Side-chain changes in a minibinder against a YopX domain protein

The surface that the binder covers on its target, a YopX protein domain-containing protein from Bacillota, is formed mainly by strands and neighboring loops. It mixes aromatic and aliphatic side chains with charged ones. Nothing here rests on binding measurements, as every structure and outcome is computed.

Target sequence: MFRFIINATGKFHSGSLIYYKEEDSFDFVPSRNADISLLVGYIHIGIDSETMTAQQVWGLYPCEGWVEKTLDIPSFIEGELIVEGDIQPGMTYRLDGSEKWTAKFNSQTGWVCIGESEIIKSDTIIKFAENTIAVINDSKLKSLWLKPELE

Starting binder sequence: GLMGQLNANPVVNSVAKALVDVLFGGGPNVLEELKDKVREIIDDEDEQEKVFAIMDAIKDEDDEAVVEAFKEIQNDLKLKKKIMKAALLFKEEN

The two are predicted to dock like this:
Amino acid sequence: MFRFIINATGKFHSGSLIYYKEEDSFDFVPSRNADISLLVGYIHIGIDSETMTAQQVWGLYPCEGWVEKTLDIPSFIEGELIVEGDIQPGMTYRLDGSEKWTAKFNSQTGWVCIGESEIIKSDTIIKFAENTIAVINDSKLKSLWLKPELE
Amino acid sequence: GLMGQLNANPVVNSVAKALVDVLFGGGPNVLEELKDKVREIIDDEDEQEKVFAIMDAIKDEDDEAVVEAFKEIQNDLKLKKKIMKAALLFKEEN
């Protein structure tokens, strides 16, 4: 079981998060080196094994199943998303149950929430890369909030 | 093991997991059915043949052939995405 730890550095990885409709995928440009993947369905959270920090999110997520919702993004801190656990370089690890997560999309703001969209006071909300937010509770990932440029 | 030999690249590792899940989770015709989905997604015949070689090697449980076949696409992220898309759509339709 992985634990997600937050370090509030005030920094995040700059870049462009893009969603390519023809490929049904998110990409992050320029991507940082990441030699571990944590899978949220077919989405990769890229982890750098030297720092154990998340670098970017990318991967396959068809948009046909996105449900229109009026969503407000939560307040967030900027920093590092650190992963703890029995994790080895070169490996891919599935977040159990994440293949069942659904997406809610606010077409007015461009934000997509994959996973649980309800925010509670005990949640920690961290932006670790451009337009990329993770919601953490009790060291577990609850949702990803992504604002891609649509292509 | 096979996953250990593929673990140097997490994207390759994830493609292999997706293909294994489909090829060993389906019925007796799953190999040809997934090849048909690949033909729908991938227009390039040379790319198709590379993917079929990986699928055949996985179904044959020939670990050395799997490793060699993945070398042909190891640096082709777009093709790896197409393979994952074929696997995803196949699972949703079946």

The 94-residue binder meets the target chiefly through helices 2 and 6. Each variant is made from the current lead, initially the starting design, and compared with it.

Isoleucine in place of binder Val11 is predicted to be strongly unfavorable for binding. Valine, in helix 2, rests against target Trp58, whereas the variant cannot be placed reliably on the target. The site may have little tolerance for a change in size, even by one carbon. Valine stays.

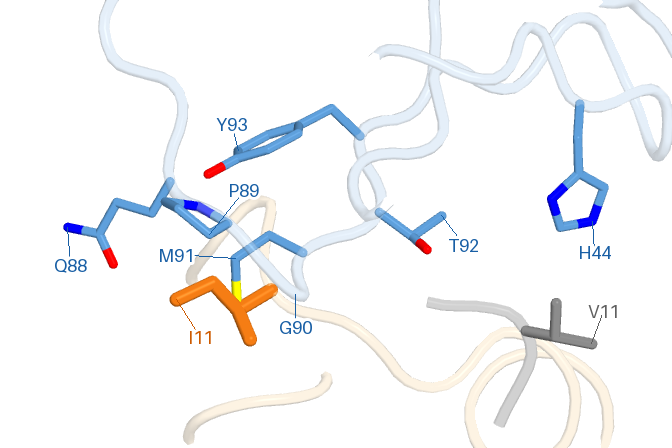
Isoleucine in place of binder Val11, overlaid on the earlier pose near target Gly90, Met91 and Thr92, with the old side chain gray, the new one orange and target residues blue. In every panel, a dashed line is a polar contact in that particular model; the text counts only contacts that most of the models share.

In the variant with isoleucine in place of binder Met84, the modelled hold on the target is weaker. Methionine reaches from helix 6 to target Tyr42; with isoleucine, the binding arrangement becomes uncertain. A branched side chain may fit beside the ring less well than a long, flexible one. The mutation is dropped.

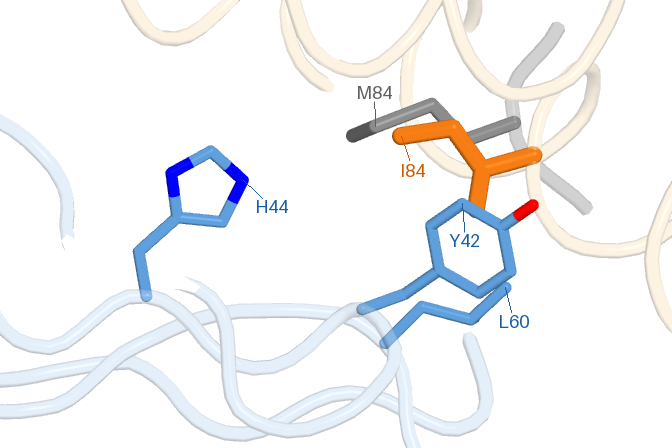
Isoleucine in place of binder Met84, with target Tyr42, His44 and Leu60.

If glycine is introduced in place of binder Ala8, the computed verdict for binding is improvement. This loop residue only grazes target Gly90 in either form, so the contacts do not explain the gain. Glycine might let the backbone turn more easily into helix 2. The variant becomes the current lead.

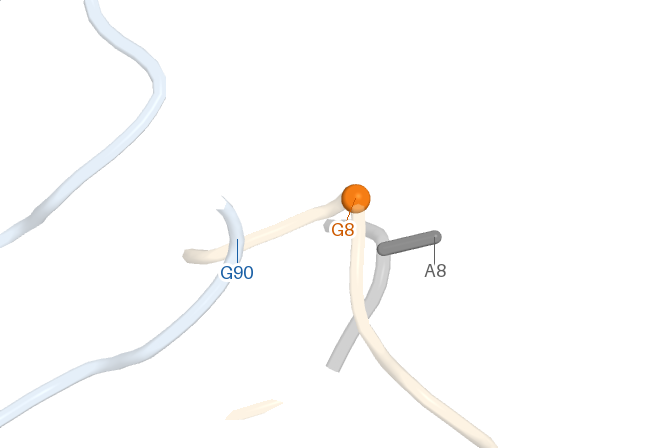
Glycine in place of binder Ala8, with target Gly90.

Histidine in place of binder Asn13 together with glutamate in place of binder Leu88, compared with the current lead, is predicted to reduce affinity sharply. Asn13, in helix 2, touches target Thr92 and hydrogen-bonds to its backbone, while Leu88, in helix 6, nestles among target Tyr42, Leu60 and Pro62. The variant yields no dependable model of the complex, and this comparison alone cannot separate the two mutations. Neither is kept.

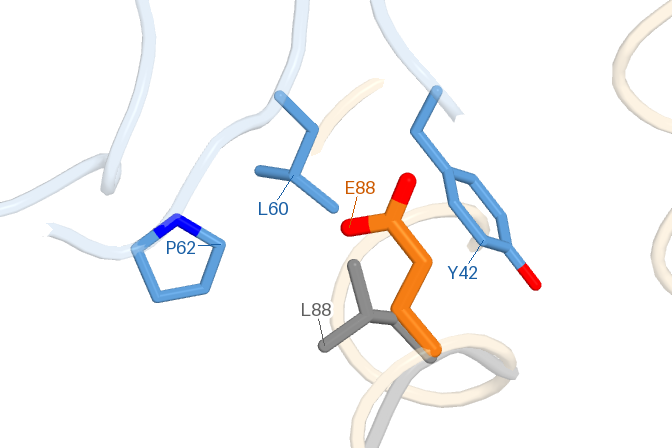
Glutamate in place of binder Leu88 in the double variant, overlaid on the earlier pose with target Tyr42, Leu60 and Pro62.

It seems from the prediction that glutamate in place of binder Leu88, on its own, is highly unfavorable to binding. Again the binder has no well-defined position. The patch that leucine covers is largely nonpolar, and a carboxylate there would probably shed water without finding a compensating charge. This mutation is enough to account for the preceding result, leaving the effect of histidine unknown. Leucine stays.

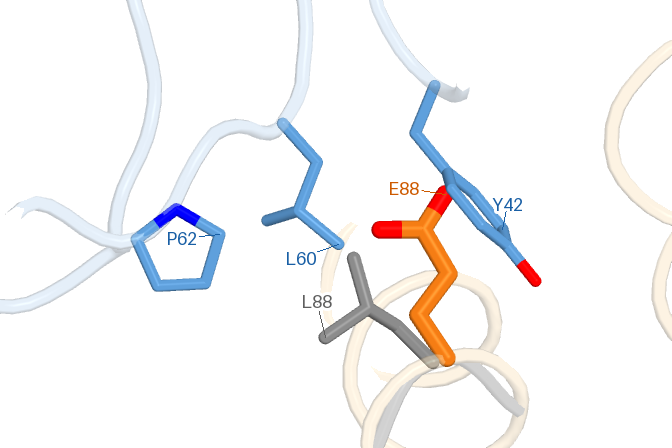
Glutamate alone in place of binder Leu88, overlaid on the earlier pose with target Tyr42, Leu60 and Pro62.

Leucine in place of binder Met84 is expected to weaken the complex. It touches target Tyr42 just as methionine does, so no lost contact accounts for the decline. Both branched replacements fare worse, which suggests that methionine's reach and flexibility matter beyond its hydrophobicity. Methionine stays.

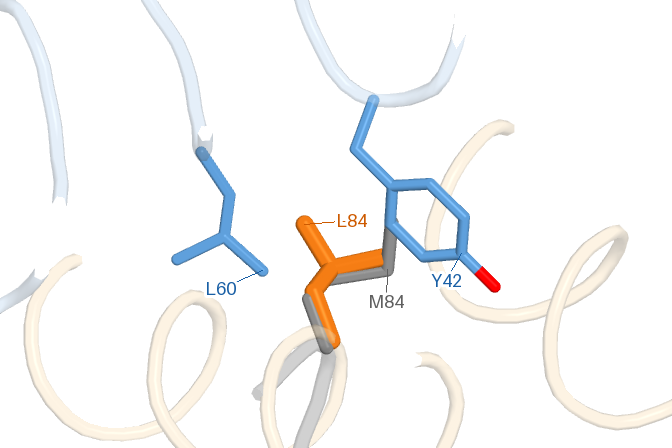
Leucine in place of binder Met84, with target Tyr42 and Leu60.

Tyrosine in place of binder Lys17 combined with phenylalanine in place of binder Glu92 is predicted to be strongly favorable for binding. In helix 2, lysine touches target Thr92, whereas tyrosine lies against target Leu39 and Arg94. In helix 6, glutamate has no persistent partner, whereas phenylalanine reaches target Gly65. The binder also shifts: its Asn7 gains hydrogen bonds to target Thr92, its Pro10 loses contact with target Asp35 and a hydrogen bond to that threonine, and its Leu77 leaves target Trp58. The rings plausibly bury more surface than the charged side chains did, but neither can be credited separately. Both enter the current lead.

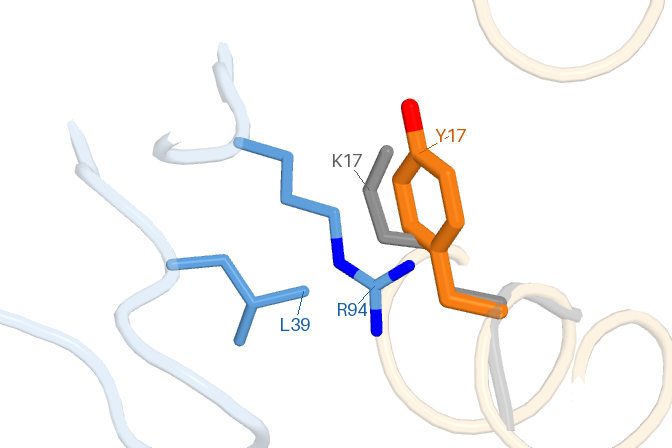
Tyrosine in place of binder Lys17, with target Leu39 and Arg94 and the old binder overlaid on the new pose.

In the variant with alanine in place of binder Val66, the predicted hold on the target is stronger. Neither side chain makes lasting contact from this position in helix 5, and binder Asn7 loses a hydrogen bond to the backbone of target Thr92. The contacts leave the gain unexplained, although alanine's greater helix propensity could help the fold. Alanine is carried forward.

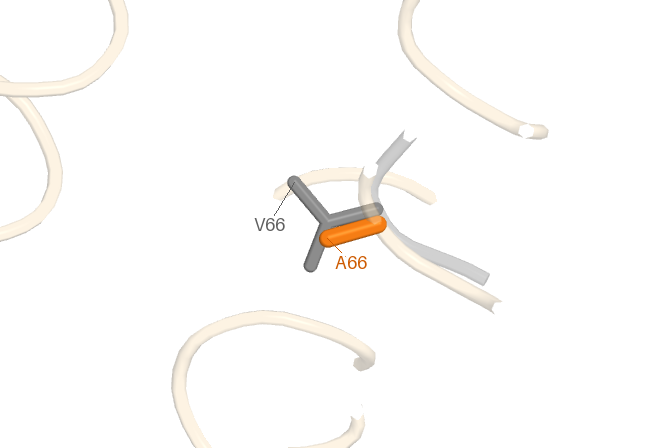
Alanine in place of binder Val66, with no target residue close enough to draw.

With threonine in place of binder Val11, the computed verdict is impairment. Threonine still touches target Trp58, while the hydrogen bonds from binder Asn7 to target Thr92 rearrange and binder Asn13 gains one to the same residue. Threonine resembles valine in shape but puts a hydroxyl where a methyl was. Taken with the isoleucine result, this suggests a need for a side chain both compact and nonpolar. Valine stays.

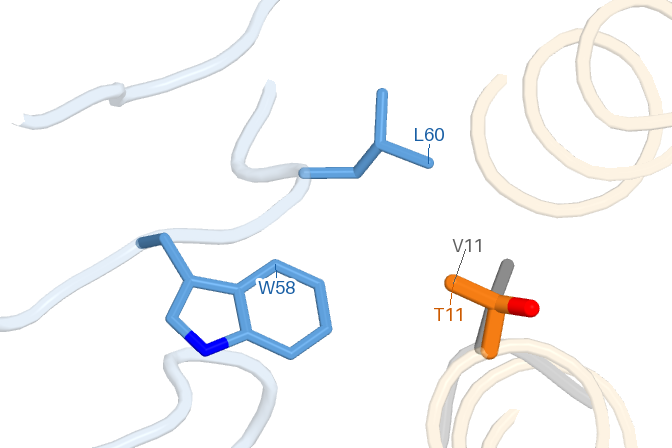
Threonine in place of binder Val11, with target Trp58 and Leu60.

Phenylalanine in place of binder Tyr17 together with asparagine in place of binder Asp21 is predicted to reduce affinity greatly. The ring at position 17 keeps target Arg94 but trades target Leu39 for Tyr42 and Glu99. Asp21, also in helix 2, forms a salt bridge with target Arg94, hydrogen-bonds to Tyr42 and lies against Tyr42 and Glu99; asparagine retains only the hydrogen bond. Binder Phe92 also loses contact with target Tyr61. Removing the charge is a plausible cause, though the missing tyrosine hydroxyl may contribute. Both mutations are discarded.

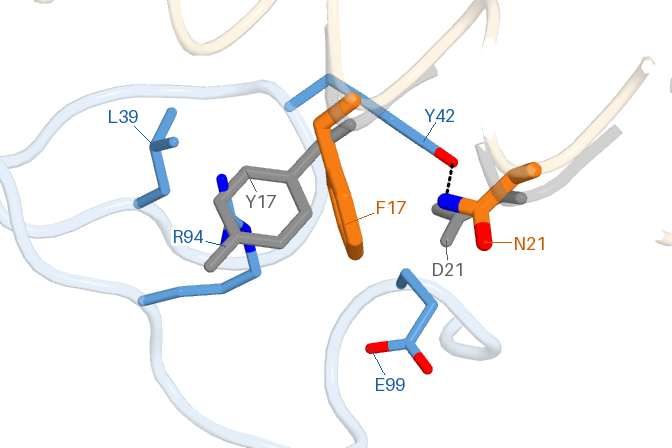
Phenylalanine in place of binder Tyr17 and asparagine in place of binder Asp21, with target Leu39, Tyr42, Arg94 and Glu99.

Leucine in place of binder Lys80 appears in the model to be highly unfavorable to binding. Neither residue engages the target steadily from this helix 6 position. Contacts change elsewhere, with binder Tyr17 moving from target Leu39 to Tyr42 and Glu99, and binder Asp21 no longer lying against Tyr42. The effect is presumably indirect, and these changes do not clearly explain its size. Lysine stays.

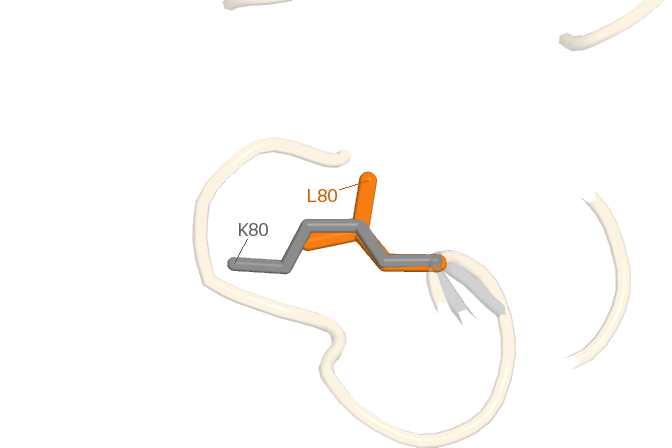
Leucine in place of binder Lys80, with no target residue close enough to draw.

Valine in place of binder Asn13 is expected to strengthen the complex. Both side chains touch target Thr92, but valine may offer a better nonpolar partner for the threonine methyl group. Elsewhere, the hydrogen bonds of binder Asn7 rearrange again, and binder Lys85 gains contact with target Asp24 while losing a salt bridge to target Glu64. Valine joins the current lead.

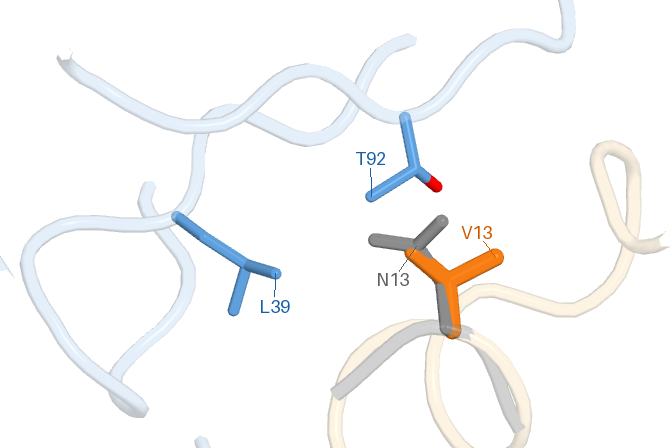
Valine in place of binder Asn13, with target Leu39 and Thr92.

Aspartate in place of both binder Glu32 and binder Leu77 is predicted to be roughly neutral for binding. Neither position, in helices 3 and 6 respectively, has a steady target partner before or after. Leu77 left target Trp58 when the binder shifted, which may be why a charge is tolerated there. The current lead is retained.

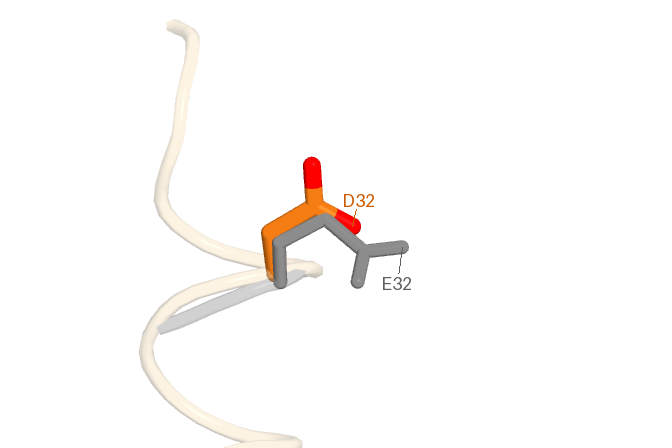
Aspartate in place of binder Glu32, with no target residue close enough to draw.

In the variant with glutamine in place of binder Asp21 and methionine in place of binder Phe92, the modelled hold is much weaker. Glutamine touches only target Glu99, giving up the Arg94 salt bridge and the interactions with Tyr42. Phenylalanine in the current lead spans target Tyr61, Pro62, Glu64 and Gly65, whereas methionine reaches only Gly65. Binder Ser14, Leu88 and Lys91 lose contacts too, despite some gains near the binder's N terminus. Either the lost charge or the lost ring could be responsible, and neither mutation is kept.

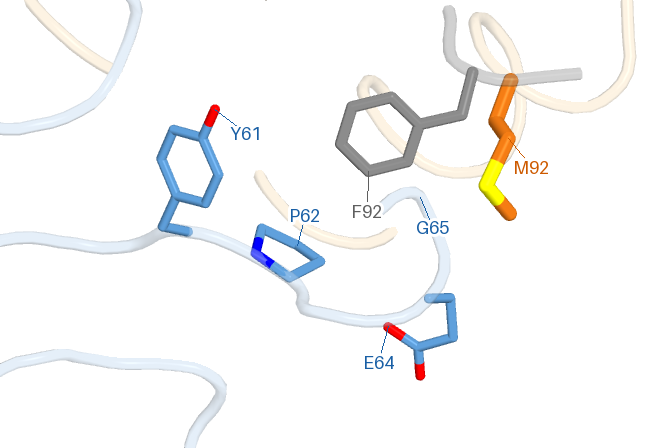
Methionine in place of binder Phe92, with target Tyr61, Pro62, Glu64 and Gly65.

If phenylalanine is introduced in place of binder Asp21, the computed verdict is severe impairment. The ring touches target Tyr42, Arg94 and Glu99 but cannot form aspartate's salt bridge or hydrogen bond. Binder Leu88 and Phe92 also leave target Tyr61, and binder Lys91 no longer rests against Tyr42. Every variant that replaces Asp21 loses the salt bridge and fares far worse, suggesting that its charge matters, although only this one changes the position alone. Aspartate stays.

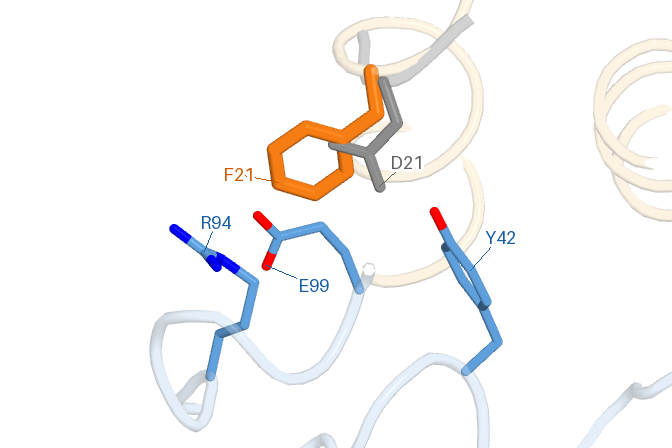
Phenylalanine in place of binder Asp21, with target Tyr42, Arg94 and Glu99.

The best design overall carries Gly8, Val13, Tyr17, Ala66 and Phe92. It is predicted to bind far better than the starting design, and its interface is modelled with confidence.

Final binder sequence: GLMGQLNGNPVVVSVAYALVDVLFGGGPNVLEELKDKVREIIDDEDEQEKVFAIMDAIKDEDDEAAVEAFKEIQNDLKLKKKIMKAALLFKFEN

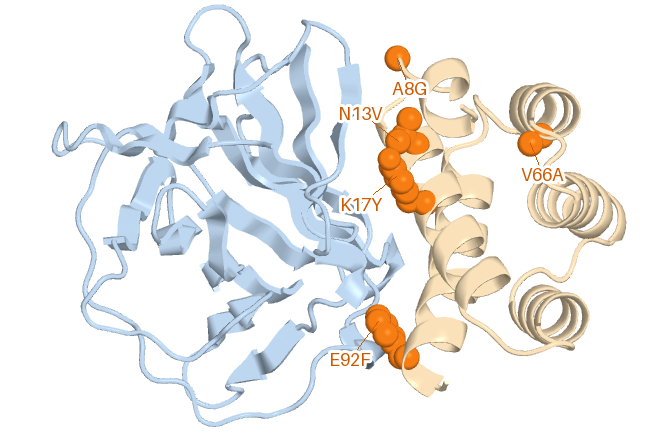
The whole final complex, with the target pale blue, the binder pale orange and side chains that differ from the start as orange spheres.

Against this target, the predictions favor nonpolar coverage around Trp58, Tyr42 and Pro62, joined by a charge pair at Arg94. In binder helix 2, they favor compact, nonpolar valines at position 11 against target Trp58 and at 13 against target Thr92, with aspartate at 21 facing target Arg94 and Tyr42. In helix 6, they favor flexible methionine at 84 and hydrophobic leucine at 88 around target Tyr42. Aromatic rings at binder positions 17, against target Leu39 and Arg94, and 92, across target Tyr61 to Gly65, are favored as a pair. Binder Lys81 and Lys85 form salt bridges with target Glu23 and Asp24 in the final model, but neither is varied. The predictions also prefer binder Gly8, Ala66 and Lys80, for reasons the contacts do not reveal. They argue against a larger or polar side chain at binder position 11, branching at 84, leucine at 80, a negative charge at 88 and loss of the negative charge at 21.